Q: The target is Antitoxin, with this sequence: MEKLTERIVIDPKVMHGKPVIMGTRVPVEIVLGSLAGGMEVKEVCNEYGLKREDVLAAIDYATKIISNEDVILLNA

The starting nanobody, numbered sequentially rather than by an antibody scheme, is: QVQLVESGGGLVQAGGSLRLSCAVSGRTSLLSVVGWFRQAPGKEREFVAGINLRDGSTYVADSAKGRFTISRDNAKNSVYLQMDSLKPEDTALYYCAAIHLHLSGDPDEADLYFYWGQGTQVTVSS

The predicted pose of the binder on its target:
């Protein structure tokens, strides 16, 4: 397990090594995707068993990634 | 919260049939694929079949092809696994599981399934 930022870790044995909330199997991308899809912070917490600070940590992690990289159009 | 509840397991003779049901409740719009896994004692959990909830595509493991059929009933928010020509080797705890819509990957990879049911026992006697 490797700590990437506060409350965000990776472990190759958890969710294919995707960044997850520490102590959970909840990937950061699920948290961010749910918010982007219109879920409120409280709804995200209730759905995934997270604390408010876990949701904020996911946002903080994404902010740090963006601050260190150029924006790239990801064409899925 | 999304919840998955399996039913329909039981004891059946070899050659017989069972239909497993997975009732899906909660915020079901968060789900992309519902799948079935099974785990026999002392073995790893293995993929059996899955269905994409958006386009209806199905995926069936080689060990189950021709014998098992996965389907869904959107009105009941349920996914079914019809198991025919059962063999003693099919004896296992069967789990319903679901992939979150914001994850992507192969539907046969258990580690990508975010939601899991409690399992229903299928026992096939010879």

A: All structures and binding outcomes here are computed predictions, not experimental measurements.

Q: What does D111E+Y113R do in the binder's CDR3 loop?

A: It gives a large predicted loss. In the starting design, our template, Asp111 hydrogen-bonds to the backbone of target Met15 and His16, while the backbone of Tyr113 bonds to target Arg25. The candidate cannot be placed reliably, and this pair alone does not show which change is responsible.

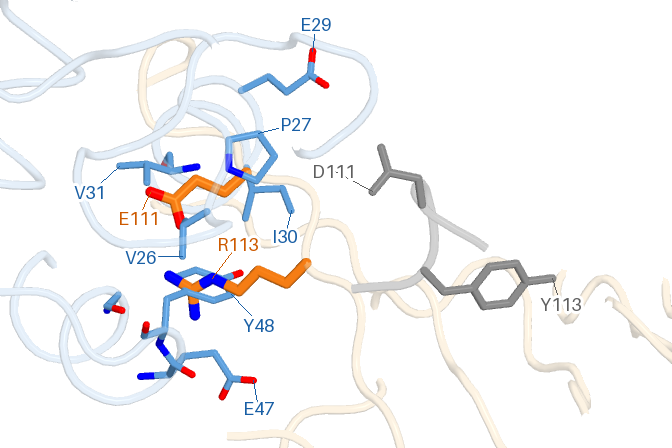
D111E+Y113R is overlaid on the template's pose near target Val26, Ile30 and Tyr48, with old side chains gray, new ones orange and target residues blue. These views use one predicted model apiece and draw its polar contacts as dashes; the discussion ignores those that don't recur across predictions.

Q: And D111E alone?

A: Predicted binding is about the same, so the template stays. The longer glutamate still lies against target Met15 and His16. It gives up the His16 hydrogen bond but reaches Val14 and adds a salt bridge and a backbone hydrogen bond with Arg25. Since this change is tolerated, Y113R probably drives the previous loss.

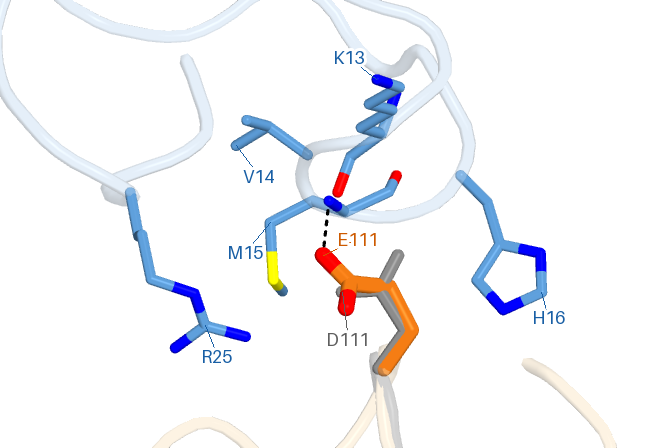
D111E is shown with target Val14, Met15, His16 and Arg25.

Q: How about Y115I, at the end of CDR3?

A: That is a much poorer predicted binder. Tyr115 hydrogen-bonds to target Glu47, and isoleucine has no hydroxyl to offer that carboxylate. Losing the bond, or the ring's shape, may be why no convincing pose emerges.

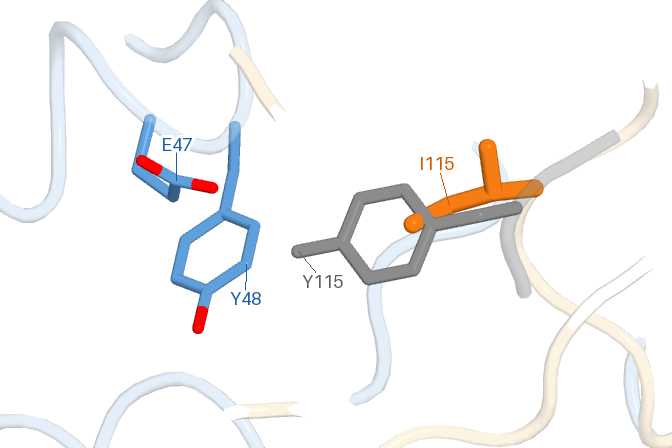
Y115I appears beside target Glu47 and Tyr48.

Q: What happens with D111P?

A: The prediction hardly moves, and the template is retained. Proline rests against target His16 without aspartate's hydrogen bonds, while binder Phe114 gains a backbone bond to target Arg25. Position 111 apparently does not need a negative charge.

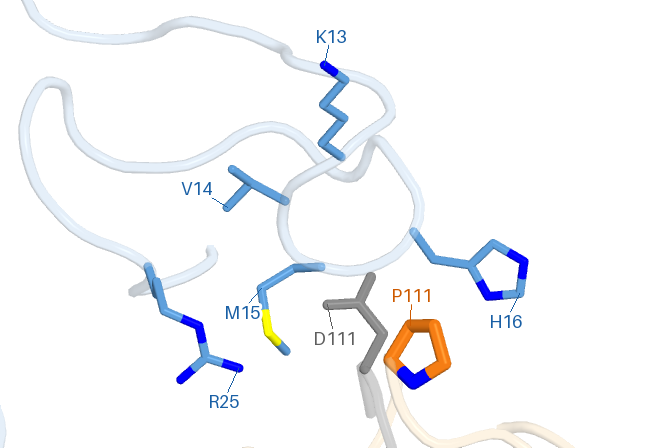
D111P is drawn with target Met15, His16 and Arg25.

Q: What about L103K+Y113L, both in CDR3?

A: The predicted loss is large, with no dependable pose. Leu103 normally nestles against target Lys18, Pro27, Glu29 and Ile30, a partly nonpolar patch that may disfavor lysine's charge. The binder also loses the Tyr113 ring, so the effects cannot be separated.

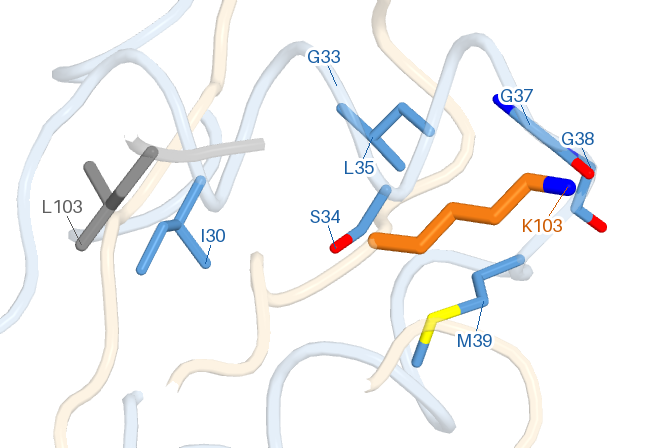
L103K is laid onto the template's pose near target Ile30, Gly33 and Ser34.

Q: How does H102Y+Y115I fare?

A: Predicted binding falls sharply. In the template, CDR3's His102 touches target Gly33 and hydrogen-bonds to its backbone; the candidate's placement is uncertain. Y115I causes a large loss by itself, so this says little about tyrosine at 102.

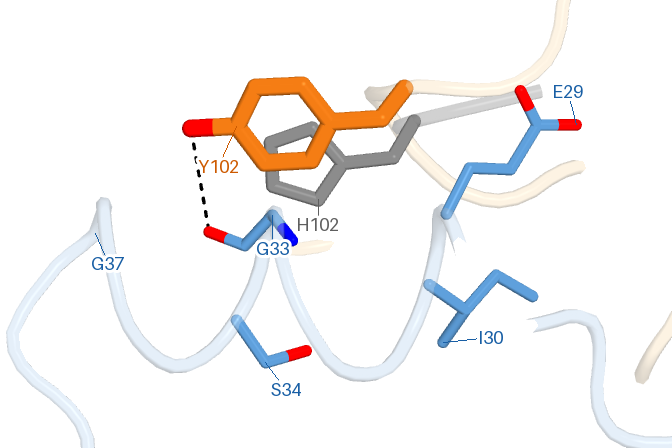
H102Y is shown near target Ile30, Gly33 and Ser34.

Q: And H102N+D111L?

A: This candidate is a far poorer predicted binder and has no reliable pose. The shorter asparagine may miss target Gly33, and leucine's side chain cannot hydrogen-bond to target Met15 or His16. Proline loses those bonds harmlessly, which casts suspicion on H102N, but neither change is isolated.

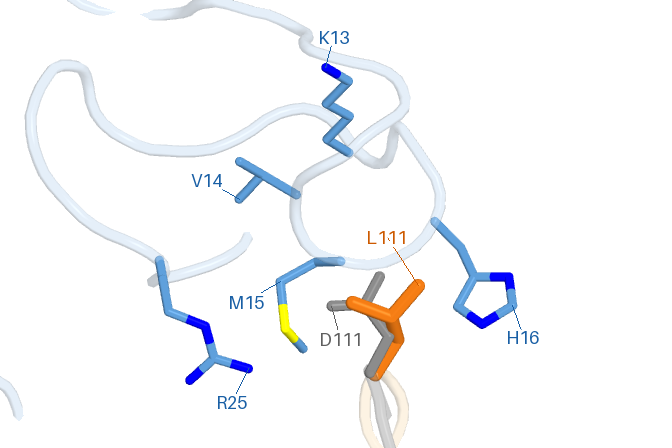
D111L is overlaid on the template's pose beside target Met15, His16 and Arg25.

Q: What comes of R27K+H102K, spanning CDR1 and CDR3?

A: A large predicted loss follows. Arg27 lies against target Met39 and forms a salt bridge with Glu43. Lysine preserves the charge but not arginine's flat tip, and at 102 it replaces the ring beside target Gly33 with a flexible chain. Either could matter, and there is no trustworthy pose to consult.

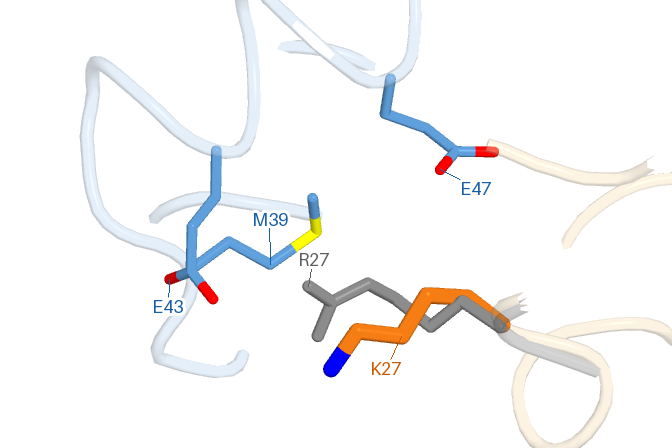
R27K is set on the template's pose with target Met39, Glu43 and Glu47.

Q: What does H100K+E109T do in CDR3?

A: It makes a much poorer predicted binder, without a settled pose. His100 fits against target Ile30 and Tyr48 and hydrogen-bonds to the latter, whereas Glu109 only grazes target His16. Losing the histidine seems the likelier cause, though the pair cannot establish that.

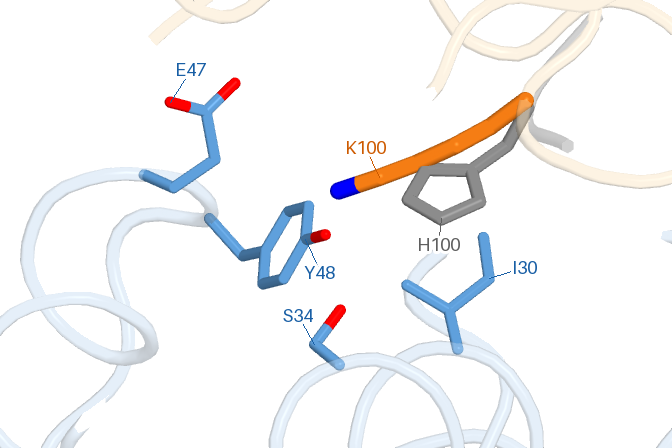
H100K is superimposed on the template's pose near target Ile30 and Tyr48.

Q: How about D111E+F114R?

A: Predicted binding drops steeply, and the candidate's position is unresolved. CDR3's Phe114 covers target Val26, Pro27, Ile30 and Tyr48. Because D111E alone is neutral, F114R is the probable cause: this largely hydrophobic surface offers little compensation for burying a charge.

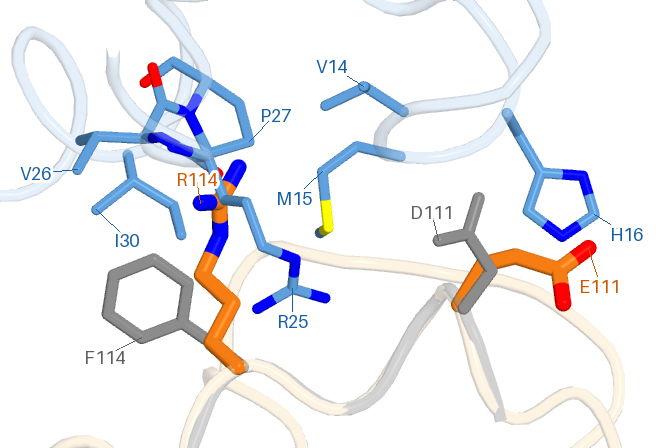
D111E+F114R is overlaid on the template's pose with target His16, Arg25, Val26, Pro27 and Ile30.

Q: What about L30M, in CDR1?

A: That is a predicted loss. Leu30 leans against target Glu47, and the methionine candidate has no convincing placement. Both side chains are nonpolar, so leucine's compact, branched shape may suit the spot better than a longer, more flexible chain.

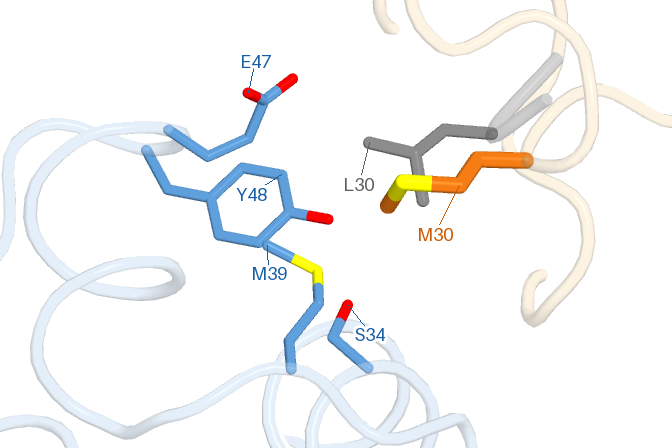
L30M appears with target Ser34, Met39, Glu47 and Tyr48.

Q: What happens with L101K+D111S, in CDR3?

A: It brings a predicted gain and becomes the template. Neither leucine nor lysine at 101 contacts the target consistently. Ser111 hydrogen-bonds to target His16, replacing aspartate's bonds to the Met15 and His16 backbone. Binder Glu109 now settles against His16, and the backbone of Phe114 bonds to target Arg25. A small serine may let the loop sit better, but L101K could contribute, and the same Phe114 bond accompanies D111P without a gain.

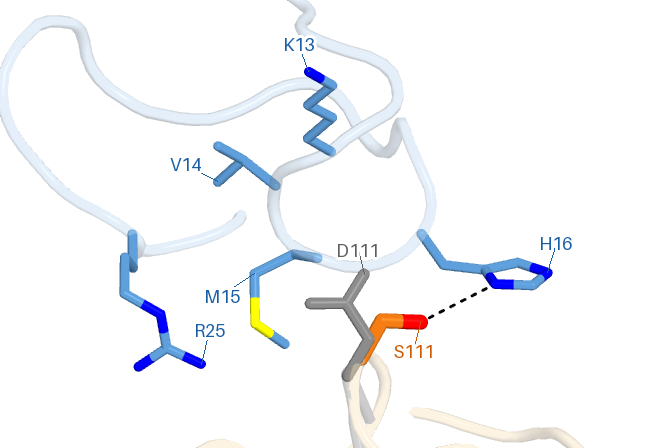
D111S is shown beside target Met15, His16 and Arg25.

Q: How does E109L+L112F fare, in the same loop?

A: It is a better predicted binder, and both changes join the template. Leu109 only brushes target His16, where glutamate makes fuller contact. At 112, leucine's glancing contacts with target Met15 and Lys18 give way to phenylalanine packing against His16 and Lys18. The broader ring plausibly covers that surface better, although removing the charge at 109 may also help.

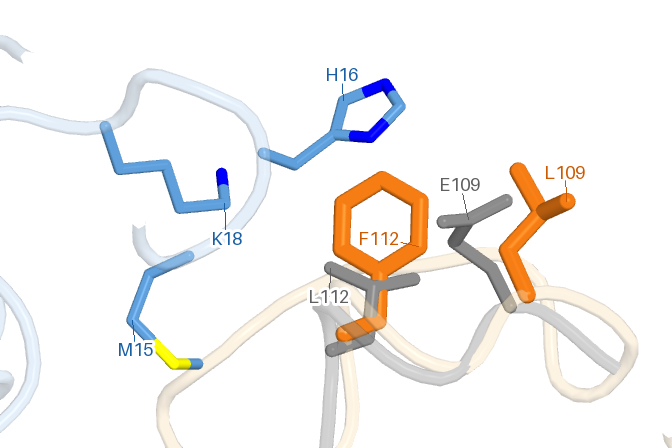
E109L+L112F is drawn with target Met15, His16 and Lys18.

Q: And S104N, also in CDR3?

A: The result is a predicted gain, so Asn104 is carried into the template. Ser104 skims target Lys18 and Glu29, while asparagine makes no persistent target contact. The contacts do not explain the improvement.

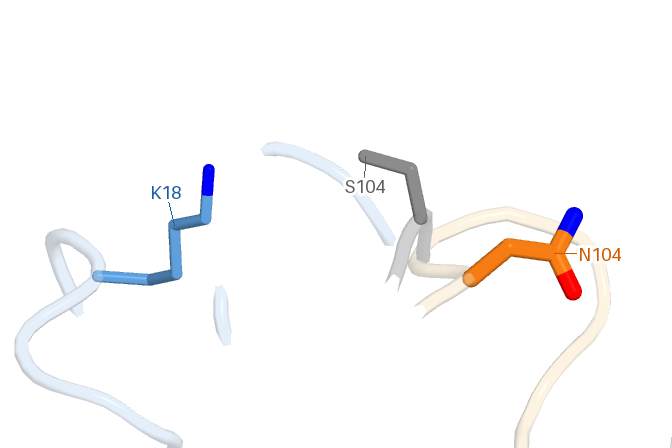
S104N is shown near target Lys18.

Q: What does Y113A do?

A: It causes a large predicted loss. Ala113 scarcely reaches target Arg25, and the backbone hydrogen bond there disappears. Neighboring binder Phe114 also loses its own bond to Arg25 and its contact with target Met15. Alanine has the same backbone atoms, so the tyrosine side chain probably helps hold this stretch of loop in position.

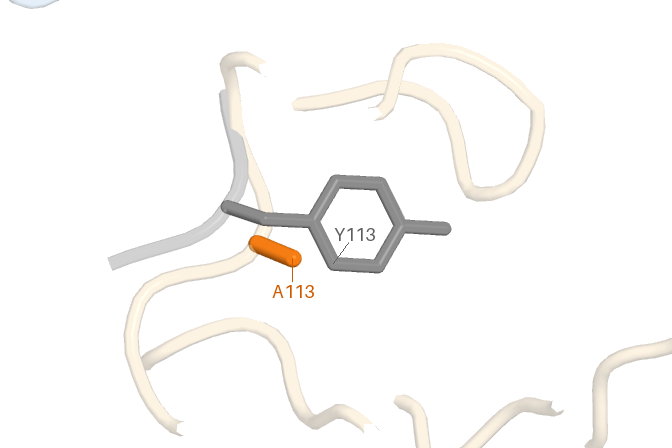
Y113A is shown with no target residue close enough to draw.

Q: What about H100V+H102Y?

A: The candidate is a far poorer predicted binder, with no dependable pose. Valine cannot reproduce the hydrogen bond from His100 to target Tyr48. Tyrosine may be too bulky where His102 meets target Ile30 and Gly33. Either change, or both, could be responsible.

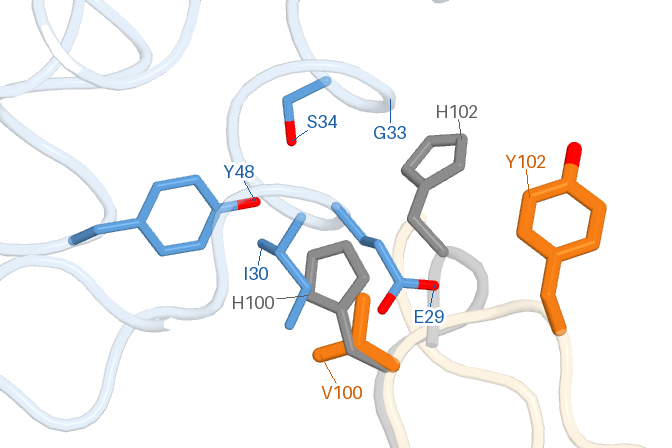
H100V+H102Y is laid onto the template's pose near target Ile30, Gly33 and Tyr48.

Q: And H102A?

A: Predicted binding weakens. Ala102 still touches target Ile30 but loses both the packing and the hydrogen bond at Gly33. Binder Tyr115 also loses its bond to target Glu47, although Phe112 picks up contact with target Lys18. Histidine seems to have the reach and polarity to engage the exposed backbone at that glycine.

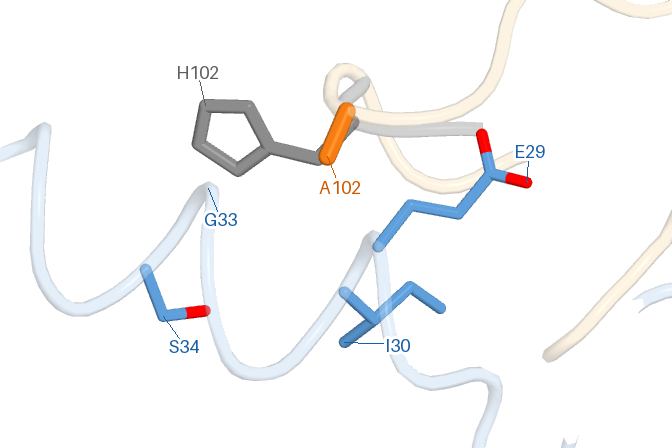
H102A appears with target Glu29, Ile30, Gly33 and Ser34.

Q: How about L109Y+Y113F?

A: That gives a large predicted loss. Tyr109 lacks even leucine's light contact with target His16, yet Phe113 keeps the backbone bond to target Arg25, and Phe112 gains contact with target Lys18. These differences hardly account for the drop. The missing hydroxyl at 113 or the added bulk at 109 may disturb the loop.

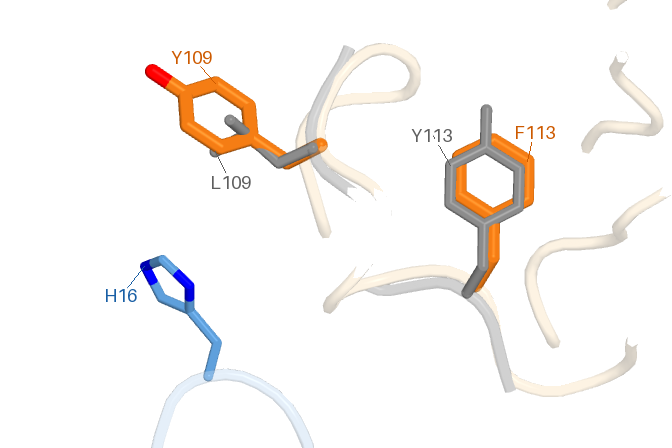
L109Y+Y113F is shown with target His16.

Q: Which design comes out best overall?

A: The template carrying L101K+S104N+E109L+D111S+L112F. It is a far better predicted binder than the starting nanobody, with moderate confidence in its modelled interface. Its sequence is: QVQLVESGGGLVQAGGSLRLSCAVSGRTSLLSVVGWFRQAPGKEREFVAGINLRDGSTYVADSAKGRFTISRDNAKNSVYLQMDSLKPEDTALYYCAAIHKHLNGDPDLASFYFYWGQGTQVTVSS

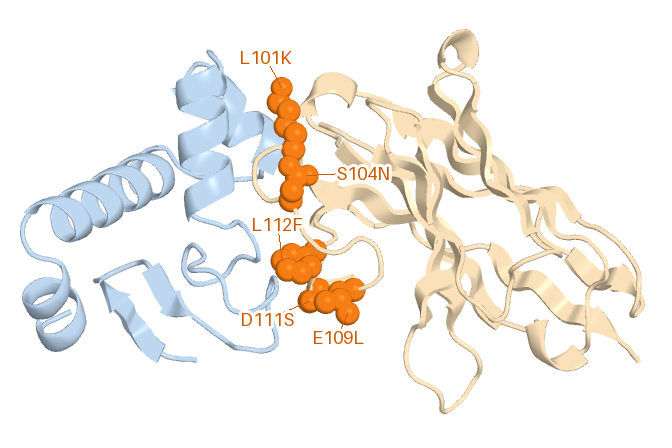
The whole final complex shows the target in pale blue and the binder in pale orange, with side chains that differ from the start as orange spheres.

Q: What does this target want from a binder?

A: The predictions favor a CDR3 that combines hydrophobic coverage with well-placed hydrogen bonds. Nonpolar Leu103 and aromatic Phe114 cover the patch around target Pro27 and Ile30. The polar rings of His100, His102 and Tyr115 bond to target Tyr48, Gly33 and Glu47, respectively. Tyrosine is favored at 113 even though its bond to target Arg25 comes from the backbone.

In CDR1, the favored design keeps positively charged Arg27 by target Glu43 and branched Leu30 against Glu47. Binder Gln1 and Val2 also contact the target around Asn46 and Glu47, though no candidate varies them.

There is more freedom near target His16. Binder position 111 tolerates glutamate or proline, and the best design has a small polar serine there, with aromatic Phe112 beside it. Those gains are shared with Lys101 and Leu109, while Asn104 helps without a lasting contact. The predictions argue against putting a charge at 114, replacing Tyr113, trimming His102 to alanine, or using isoleucine at 115 or methionine at 30.